# Minibinder interface review: CinA-like protein

The target was a CinA-like protein from Bdellovibrionales.

Target sequence: MSLNNEKLQELIRSLRDQKLTVGFAESCTGGALSAFLTEQPGVSDIFLGSVVSYSNEAKVDLLGVRRDTLMQEGAVSETVARQMAHGVRRQLKTDWSVAITGIAGPTGGTPSKPVGTVCFAIAGPGFEDSRKELFSGDRKSIQMTSVDYAVAWLKEVLDKK

Starting binder: EITVTMRRDDDDDDDDRFVLEIEGPIESAEQARKLAKKLAKKIPNKKIAKALEERLEFIARFIEENGVSVTTHLYFAN

Computed backbone of the complex, before any changes:
């Protein structure tokens, strides 16, 4: 399984043409979205950085995710994803941000949030949205599909602005 | 096999909130687009119907480009 390099190039071009910056808040993907982007040389003009907030405490301490949201909804929720996206956008002072939090497995699933449940959020000027998806496959497939999804969705959002 | 249910949000707030759940994986762009047409006609709120169509068209393109199946969860309220 390989990541969609063509979609990544389209995203980079869109950000660059509009002189926009982006930052990421990652959890279950462990930095894979950031690594995918930085495989392209010369992206420092549009990519300011990321926060990999793997633990709940990292989400609170680094991104300002609220403890009561974590207690009430869990780390894999659209509300936490939105808080992660706002947190990284504020910390890195980017125009846009993408957050990913999910259950890549093979363990950690519940009946209401099975393995493959992934929440995303995008924040930007005059824009906030979140999504919850369920992907099939093993841990690596779920992580890579999440990376491709984040790239594709941010590209779509930028196209509509 | 794809099934669609419309369920009341399990919160205890007002009766006007619903969750639209699409159960079973969407395995092709054609399935996603066919489902979008069928469901949009059954949803009277035009903003929710449009959001549904946009989400399923995104899913369709994503499946075409990545060769994966997706189960999606849509949330709407009156």
């Amino acid at each position: 399984m390989s990541l969609n390099n063509e979609k990544l190039q389209e995203l980079i071009r869109s950000l660059r043409d509009q002189k926009l910056t982006v930052g990421f808040a990652e959890s279950c993907t462990g930095g894979a979205l950031s690594a995918f982007l930085t495989e392209q040389p010369g992206v420092s003009d549009i990519f300011l950085g990321s926060v990999v907030s793997y633990s709940n405490e990292a989400k609170v301490d680094l991104l300002g995710v609220r403890r009561d949201t974590l207690m009430q909804e869990g780390a894999v929720s659209e509300t936490v994803a939105r808080q992660m996206a706002h947190g990284v956008r504020r910390q890195l002072k980017t125009d846009w941000s993408v957050a990913i939090t999910g259950i890549a497995g093979p363990t950690g699933g519940t009946p209401s949030k099975p393995v493959g449940t992934v929440c995303f959020a995008i924040a930007g000027p005059g824009f906030e949205d979140s999504r919850k998806e369920l992907f099939s496959g093993d841990r690596k497939s779920i992580q890579m599909t999440s990376v491709d999804y984040a790239v594709a969705w941010l590209k779509e959002v930028l196209d509509k602005k | 096999e794809i099934t669609v249910t419309m369920r009341r949000d399990d919160d205890d707030d007002d009766d006007d909130r619903f969750v639209l759940e699409i159960e079973g994986p969407i395995e092709s762009a054609e399935q996603a687009r066919k489902l979008a047409k069928k469901l949009a006609k059954k949803i009277p709120n035009k903003k929710i119907a449009k959001a549904l169509e946009e989400r399923l068209e995104f899913i369709a393109r994503f499946i075409e480009e990545n060769g994966v199946s997706v189960t999606t969860h849509l949330y709407f309220a009156n």

All structures and outcomes here are computed: a prediction, not an assay, decided each verdict.

## Helix 2 and the target's helical face

The first candidate combined binder substitutions F58H and E65R and was far less likely to bind, by the model. F58, in the binder's second helix, had rested against target Y149, A152, W153 and E156, while E65 formed a salt bridge with target K7. The candidate had no reliable pose. A more polar ring on that largely hydrophobic patch and a positive charge facing lysine were both plausible causes.

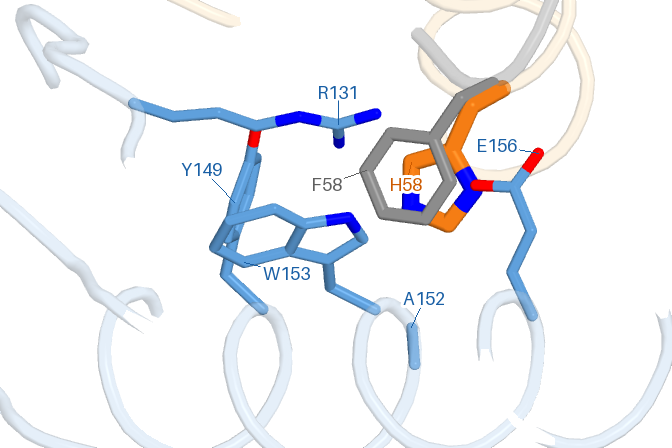
F58H, overlaid on the earlier pose near target Y149, A152, W153 and E156, with the old side chain gray, the new one orange and target residues blue. In every panel, a dashed line is a polar contact in that particular model; the text counts only contacts that most of the models share.

I22L with F62M was predicted to improve binding, and this candidate became the template, the design on which further substitutions were made. Position 22, in strand 2, had no stable target contact either way. F62 had touched target T145, D148, Y149 and A152, whereas methionine kept only Y149. Binder E65 traded its K7 salt bridge for a hydrogen bond to target N4 and sat near the like-charged D148, while binder N66 reached T145. These contacts did not clearly explain the gain.

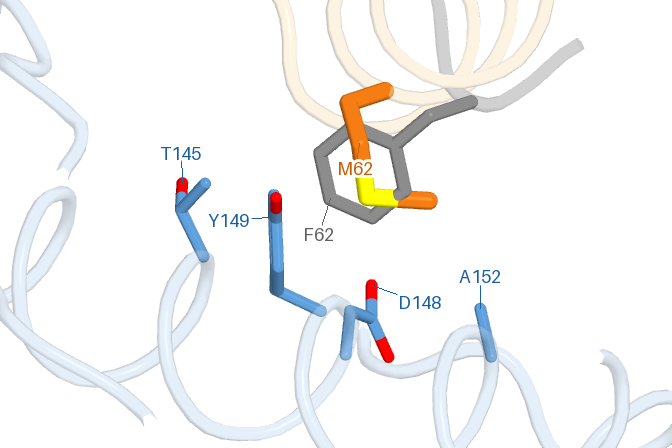
F62M beside target T145, D148, Y149 and A152.

E65N with V68K gave a much poorer predicted binder. Asparagine shortened the side chain that had reached target N4, and lysine put a charge on a loop where valine had grazed target F135, S136, S141 and T145. With no dependable pose, the two effects could not be separated.

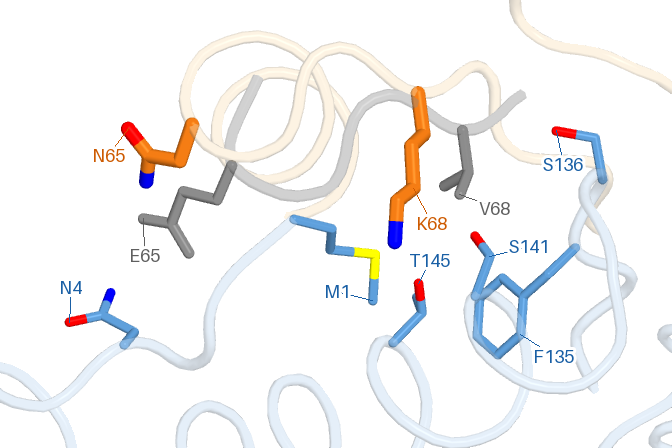
V68K and E65N, overlaid on the earlier pose near target N4, F135, S136 and T145.

## Strand 3 and the neighbouring helix

T71K and T72R, both in strand 3, were expected to reduce affinity sharply. K71 preserved the backbone hydrogen bond and packing with target L134. R72 replaced threonine's hydrogen bond to target E133 with a salt bridge, while binder V70 lost contact with E133 and binder N66 with T145. The bulkier arginine may have disturbed the fit, although the contacts did not account for so large a drop.

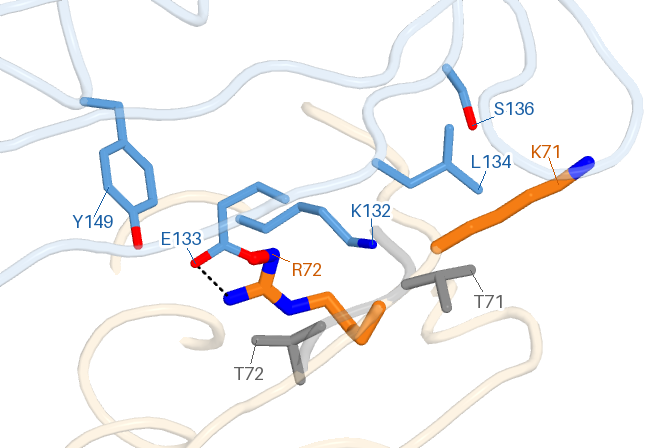
T71K and T72R beside target K132, E133 and L134.

Pairing F58H with E65L made binding less likely, by the model. Histidine still lay against target Y149, A152 and W153 and added a hydrogen bond to the Y149 backbone. Leucine touched target N4 and D148 but could not hydrogen-bond to N4. Binder E54 also came near the like-charged target E156. The loss may have reflected a polar ring in a hydrophobic site, the changes around position 65, or both.

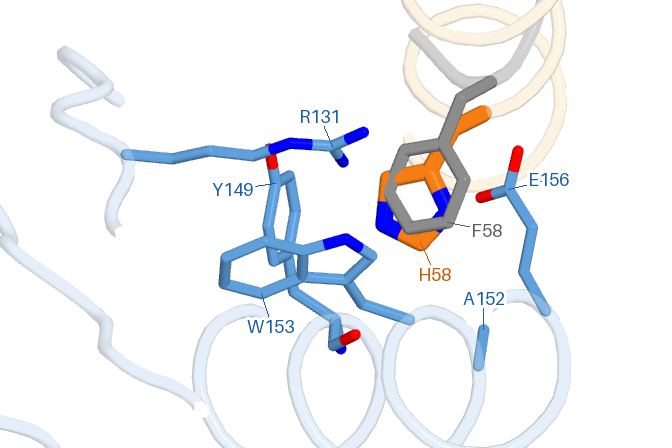
F58H among target Y149, A152, W153 and E156.

M62A with E65H left predicted binding about the same, so the template stayed. Alanine gave up methionine's contact with target Y149. Histidine rested against target N4 without the hydrogen bond, and removed the negative charge near D148. Either these contacts mattered little or the changes offset each other.

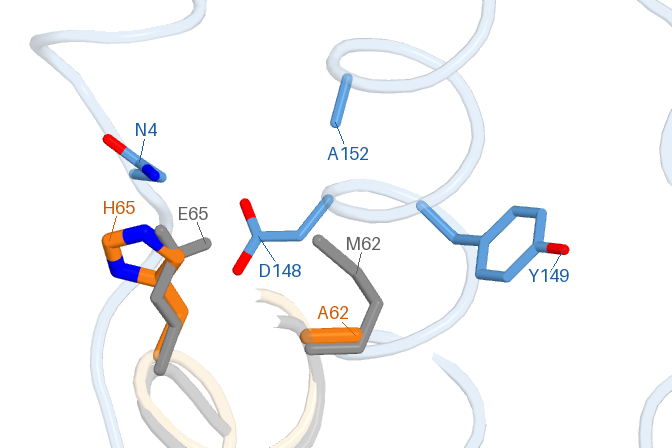
E65H and M62A near target N4, D148, Y149 and A152.

## The aromatic patch and the binder's periphery

R17H with F58Y was predicted to impair binding severely. R17, in a loop, had only brushed target E78, whereas F58 lay on Y149, A152 and W153. No convincing pose emerged. The added hydroxyl was the likelier cause, since it may have lacked room or a polar partner in that patch.

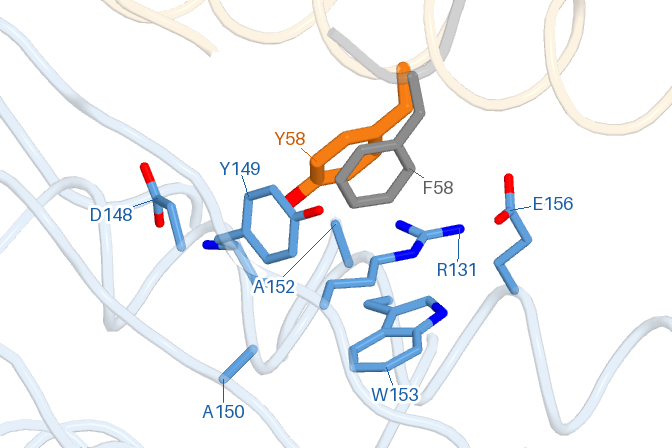
F58Y, overlaid on the earlier pose near target Y149, A152, W153 and E156.

The candidate carrying E54K and F58V was also a far poorer predicted binder. Lysine reversed the charge that had paired with target K160, and the short, branched valine probably could not cover Y149, A152 and W153 as the ring had. The model could not place this binder with confidence.

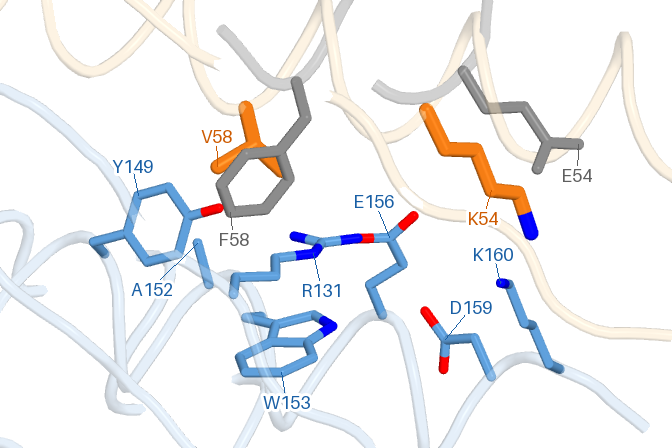
F58V and E54K near target Y149, A152, W153 and K160.

D10P and Y75N made no appreciable difference to expected affinity and were not kept. Loop position 10 had no lasting target contact before or after, and strand position 75 only skimmed target E78 with either residue. Both appeared peripheral.

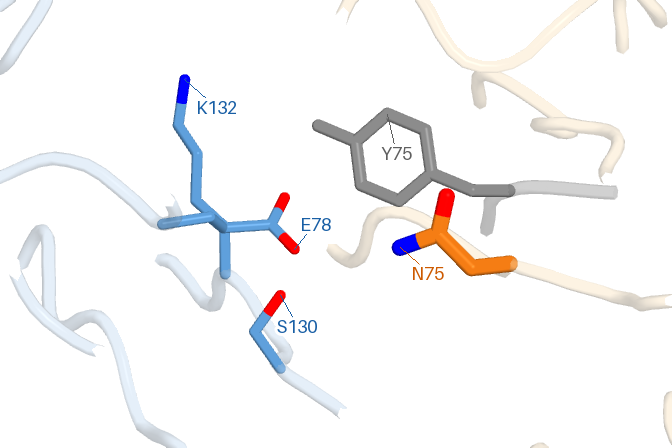
Y75N near target E78, S130 and K132.

With F58W and R61L, the binder was much less likely to bind, by the model. The pose became uncertain. Tryptophan may have been too large for the site formed by target Y149, A152 and W153, while leucine removed a positive charge from helix 2 that had lightly touched target E156.

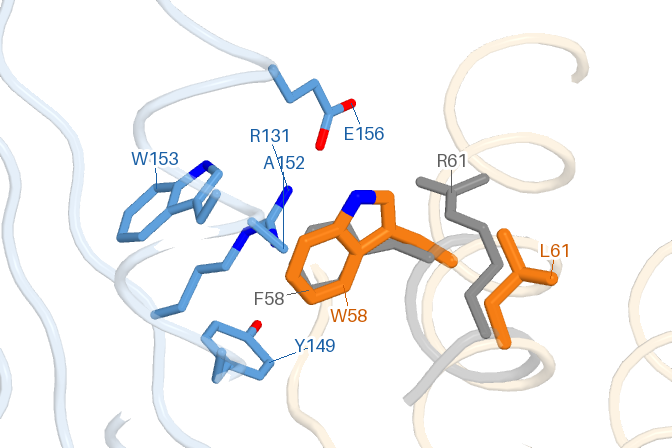
F58W and R61L beside target Y149, A152, W153 and E156.

## Where helix and strand meet the target

M62L with T71R was predicted to leave binding essentially unchanged, and the template was retained. Leucine added target F135 and T145 to methionine's contact with Y149, without evident benefit. R71 kept the packing and backbone hydrogen bond with target L134, a bond that needs no particular side chain. This tolerance of a long, positive residue suggested that T72R had been the costlier half of the T71K and T72R pair.

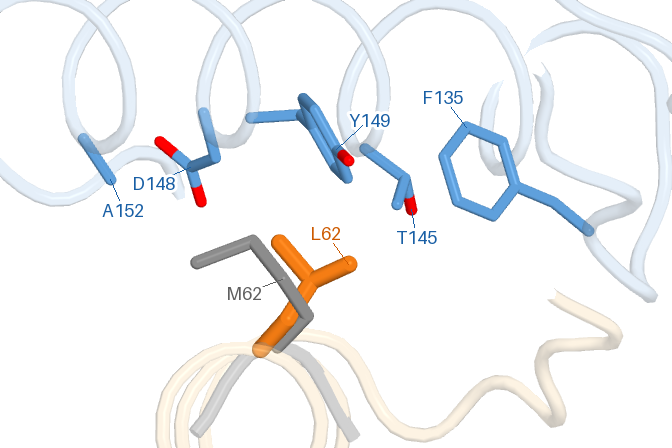
M62L beside target F135, T145 and Y149.

R55N with E65L was expected to reduce affinity greatly. R55, in helix 2, had formed a salt bridge with target E133 and lain against R131 despite their like charges. Asparagine had neither that reach nor that charge, and leucine could not supply E65's hydrogen bond to target N4. No trustworthy pose remained. E65L had appeared in a milder loss earlier, which cast suspicion on R55N without isolating it.

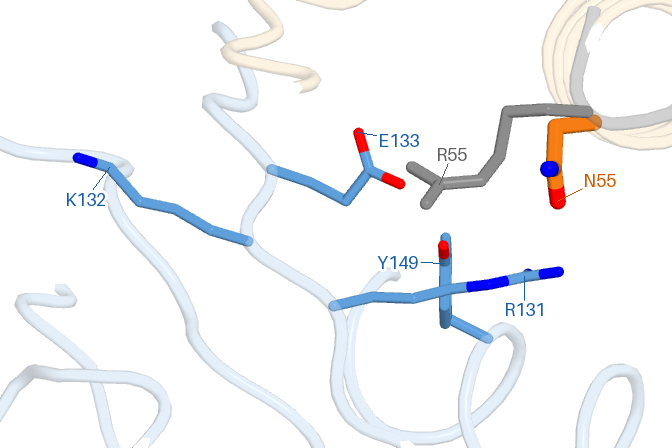
R55N, overlaid on the earlier pose near target R131, E133 and Y149.

M62F with V70I produced a better predicted binder and became the template. The restored ring again covered target T145, D148, Y149 and A152. Binder E65 regained its K7 salt bridge and left N4 and D148, while binder N66 lost T145. In strand 3, I70 touched target E133 and F135 as valine had, perhaps filling the space more fully. Because phenylalanine had been removed in an earlier improvement, the gain could not be assigned to it alone.

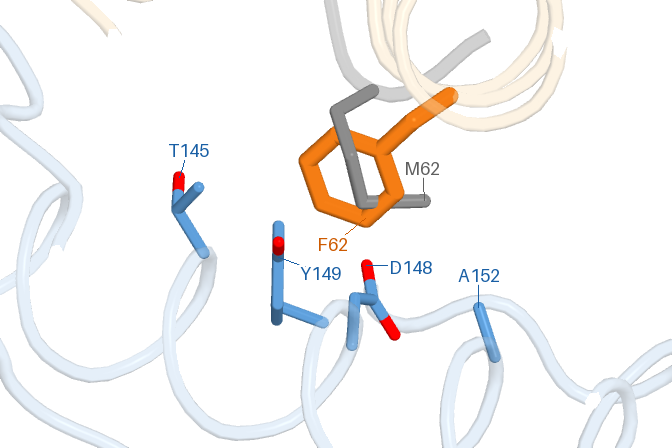
M62F against target T145, D148, Y149 and A152.

F58N and S69Q together were predicted to impair binding heavily. A small polar amide replaced the ring on target Y149, A152, W153 and E156, while loop residue S69 had made only glancing contact with target L134 and S136. The candidate lacked a credible pose, most plausibly because it had lost hydrophobic packing at position 58.

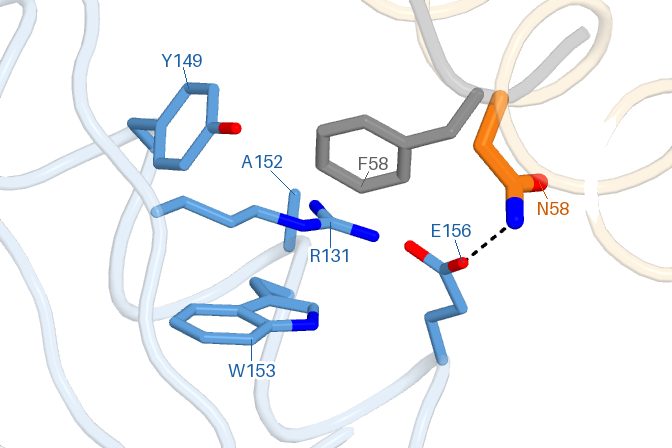
F58N near target Y149, A152, W153 and E156.

I59L with L74M was expected to enhance affinity, and both were carried into the template. In helix 2, L59 lightly touched target E133 and Y149, where isoleucine had made no consistent contact. Position 74, in strand 3, had no stable target contact with either residue. Leucine's greater helix propensity or better packing within the binder might have helped, but the interface contacts explained little.

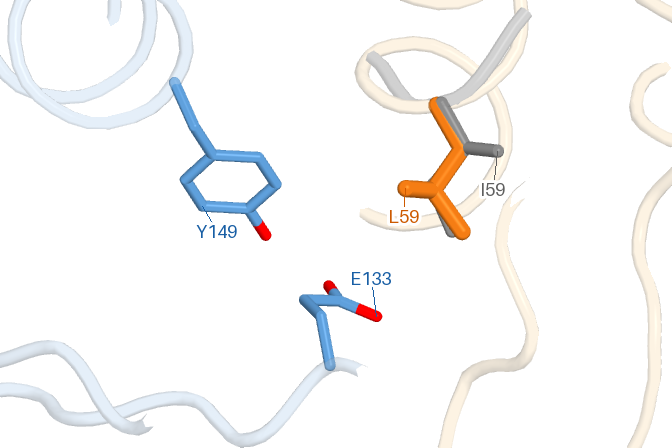
I59L near target E133 and Y149.

R55L with F62L made the candidate far less likely to bind, by the model. L55 could not form the salt bridge to target E133, and L62 removed the ring lying across T145, D148, Y149 and A152. No pose was well supported. Leucine at 62 had been tolerated in place of methionine on an earlier template, so the loss of R55 was the stronger suspect.

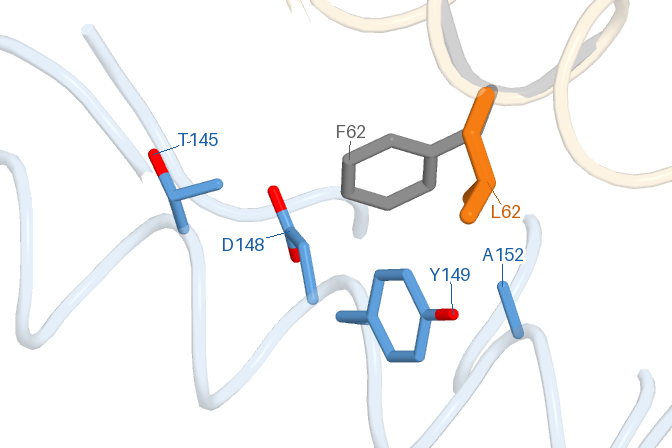
F62L, overlaid on the earlier pose near target T145, D148, Y149 and A152.

## The design and the target's preferences

The best design carried I22L, I59L, V70I and L74M. It was a far better predicted binder than the starting design and had a confidently modelled interface.

Best binder: EITVTMRRDDDDDDDDRFVLELEGPIESAEQARKLAKKLAKKIPNKKIAKALEERLEFLARFIEENGVSITTHMYFAN

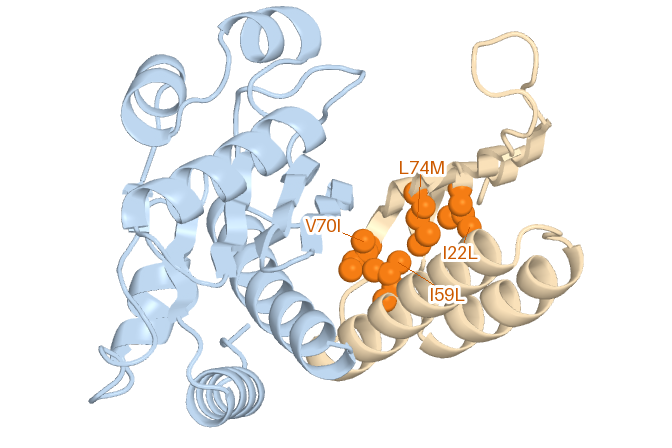
The whole complex, with the target pale blue, the binder pale orange and side chains that differ from the start shown as orange spheres.

Every substitution was tested in a pair, so preferences at single positions remained inferences. The predictions most consistently favored phenylalanine at binder position 58, against target Y149, A152 and W153: every candidate with histidine, tyrosine, tryptophan, valine or asparagine there fared worse. They also favored arginine at 55, reaching target E133. Position 62 was more permissive, although the best design used phenylalanine, flanked by binder R61 and E65 in salt bridges with target E156 and K7.

Along the target's strand, the predictions favored a backbone hydrogen bond from binder position 71 to L134, a small polar T72 against E133, and a branched hydrophobic residue at 70 against F135, with binder H73 resting on K132. Conservative hydrophobic changes at or behind the interface featured in every improvement. The changes to avoid, by the model, were replacing F58, removing the long positive side chain at 55, and probably crowding position 72 with arginine, even when it offered a new salt bridge.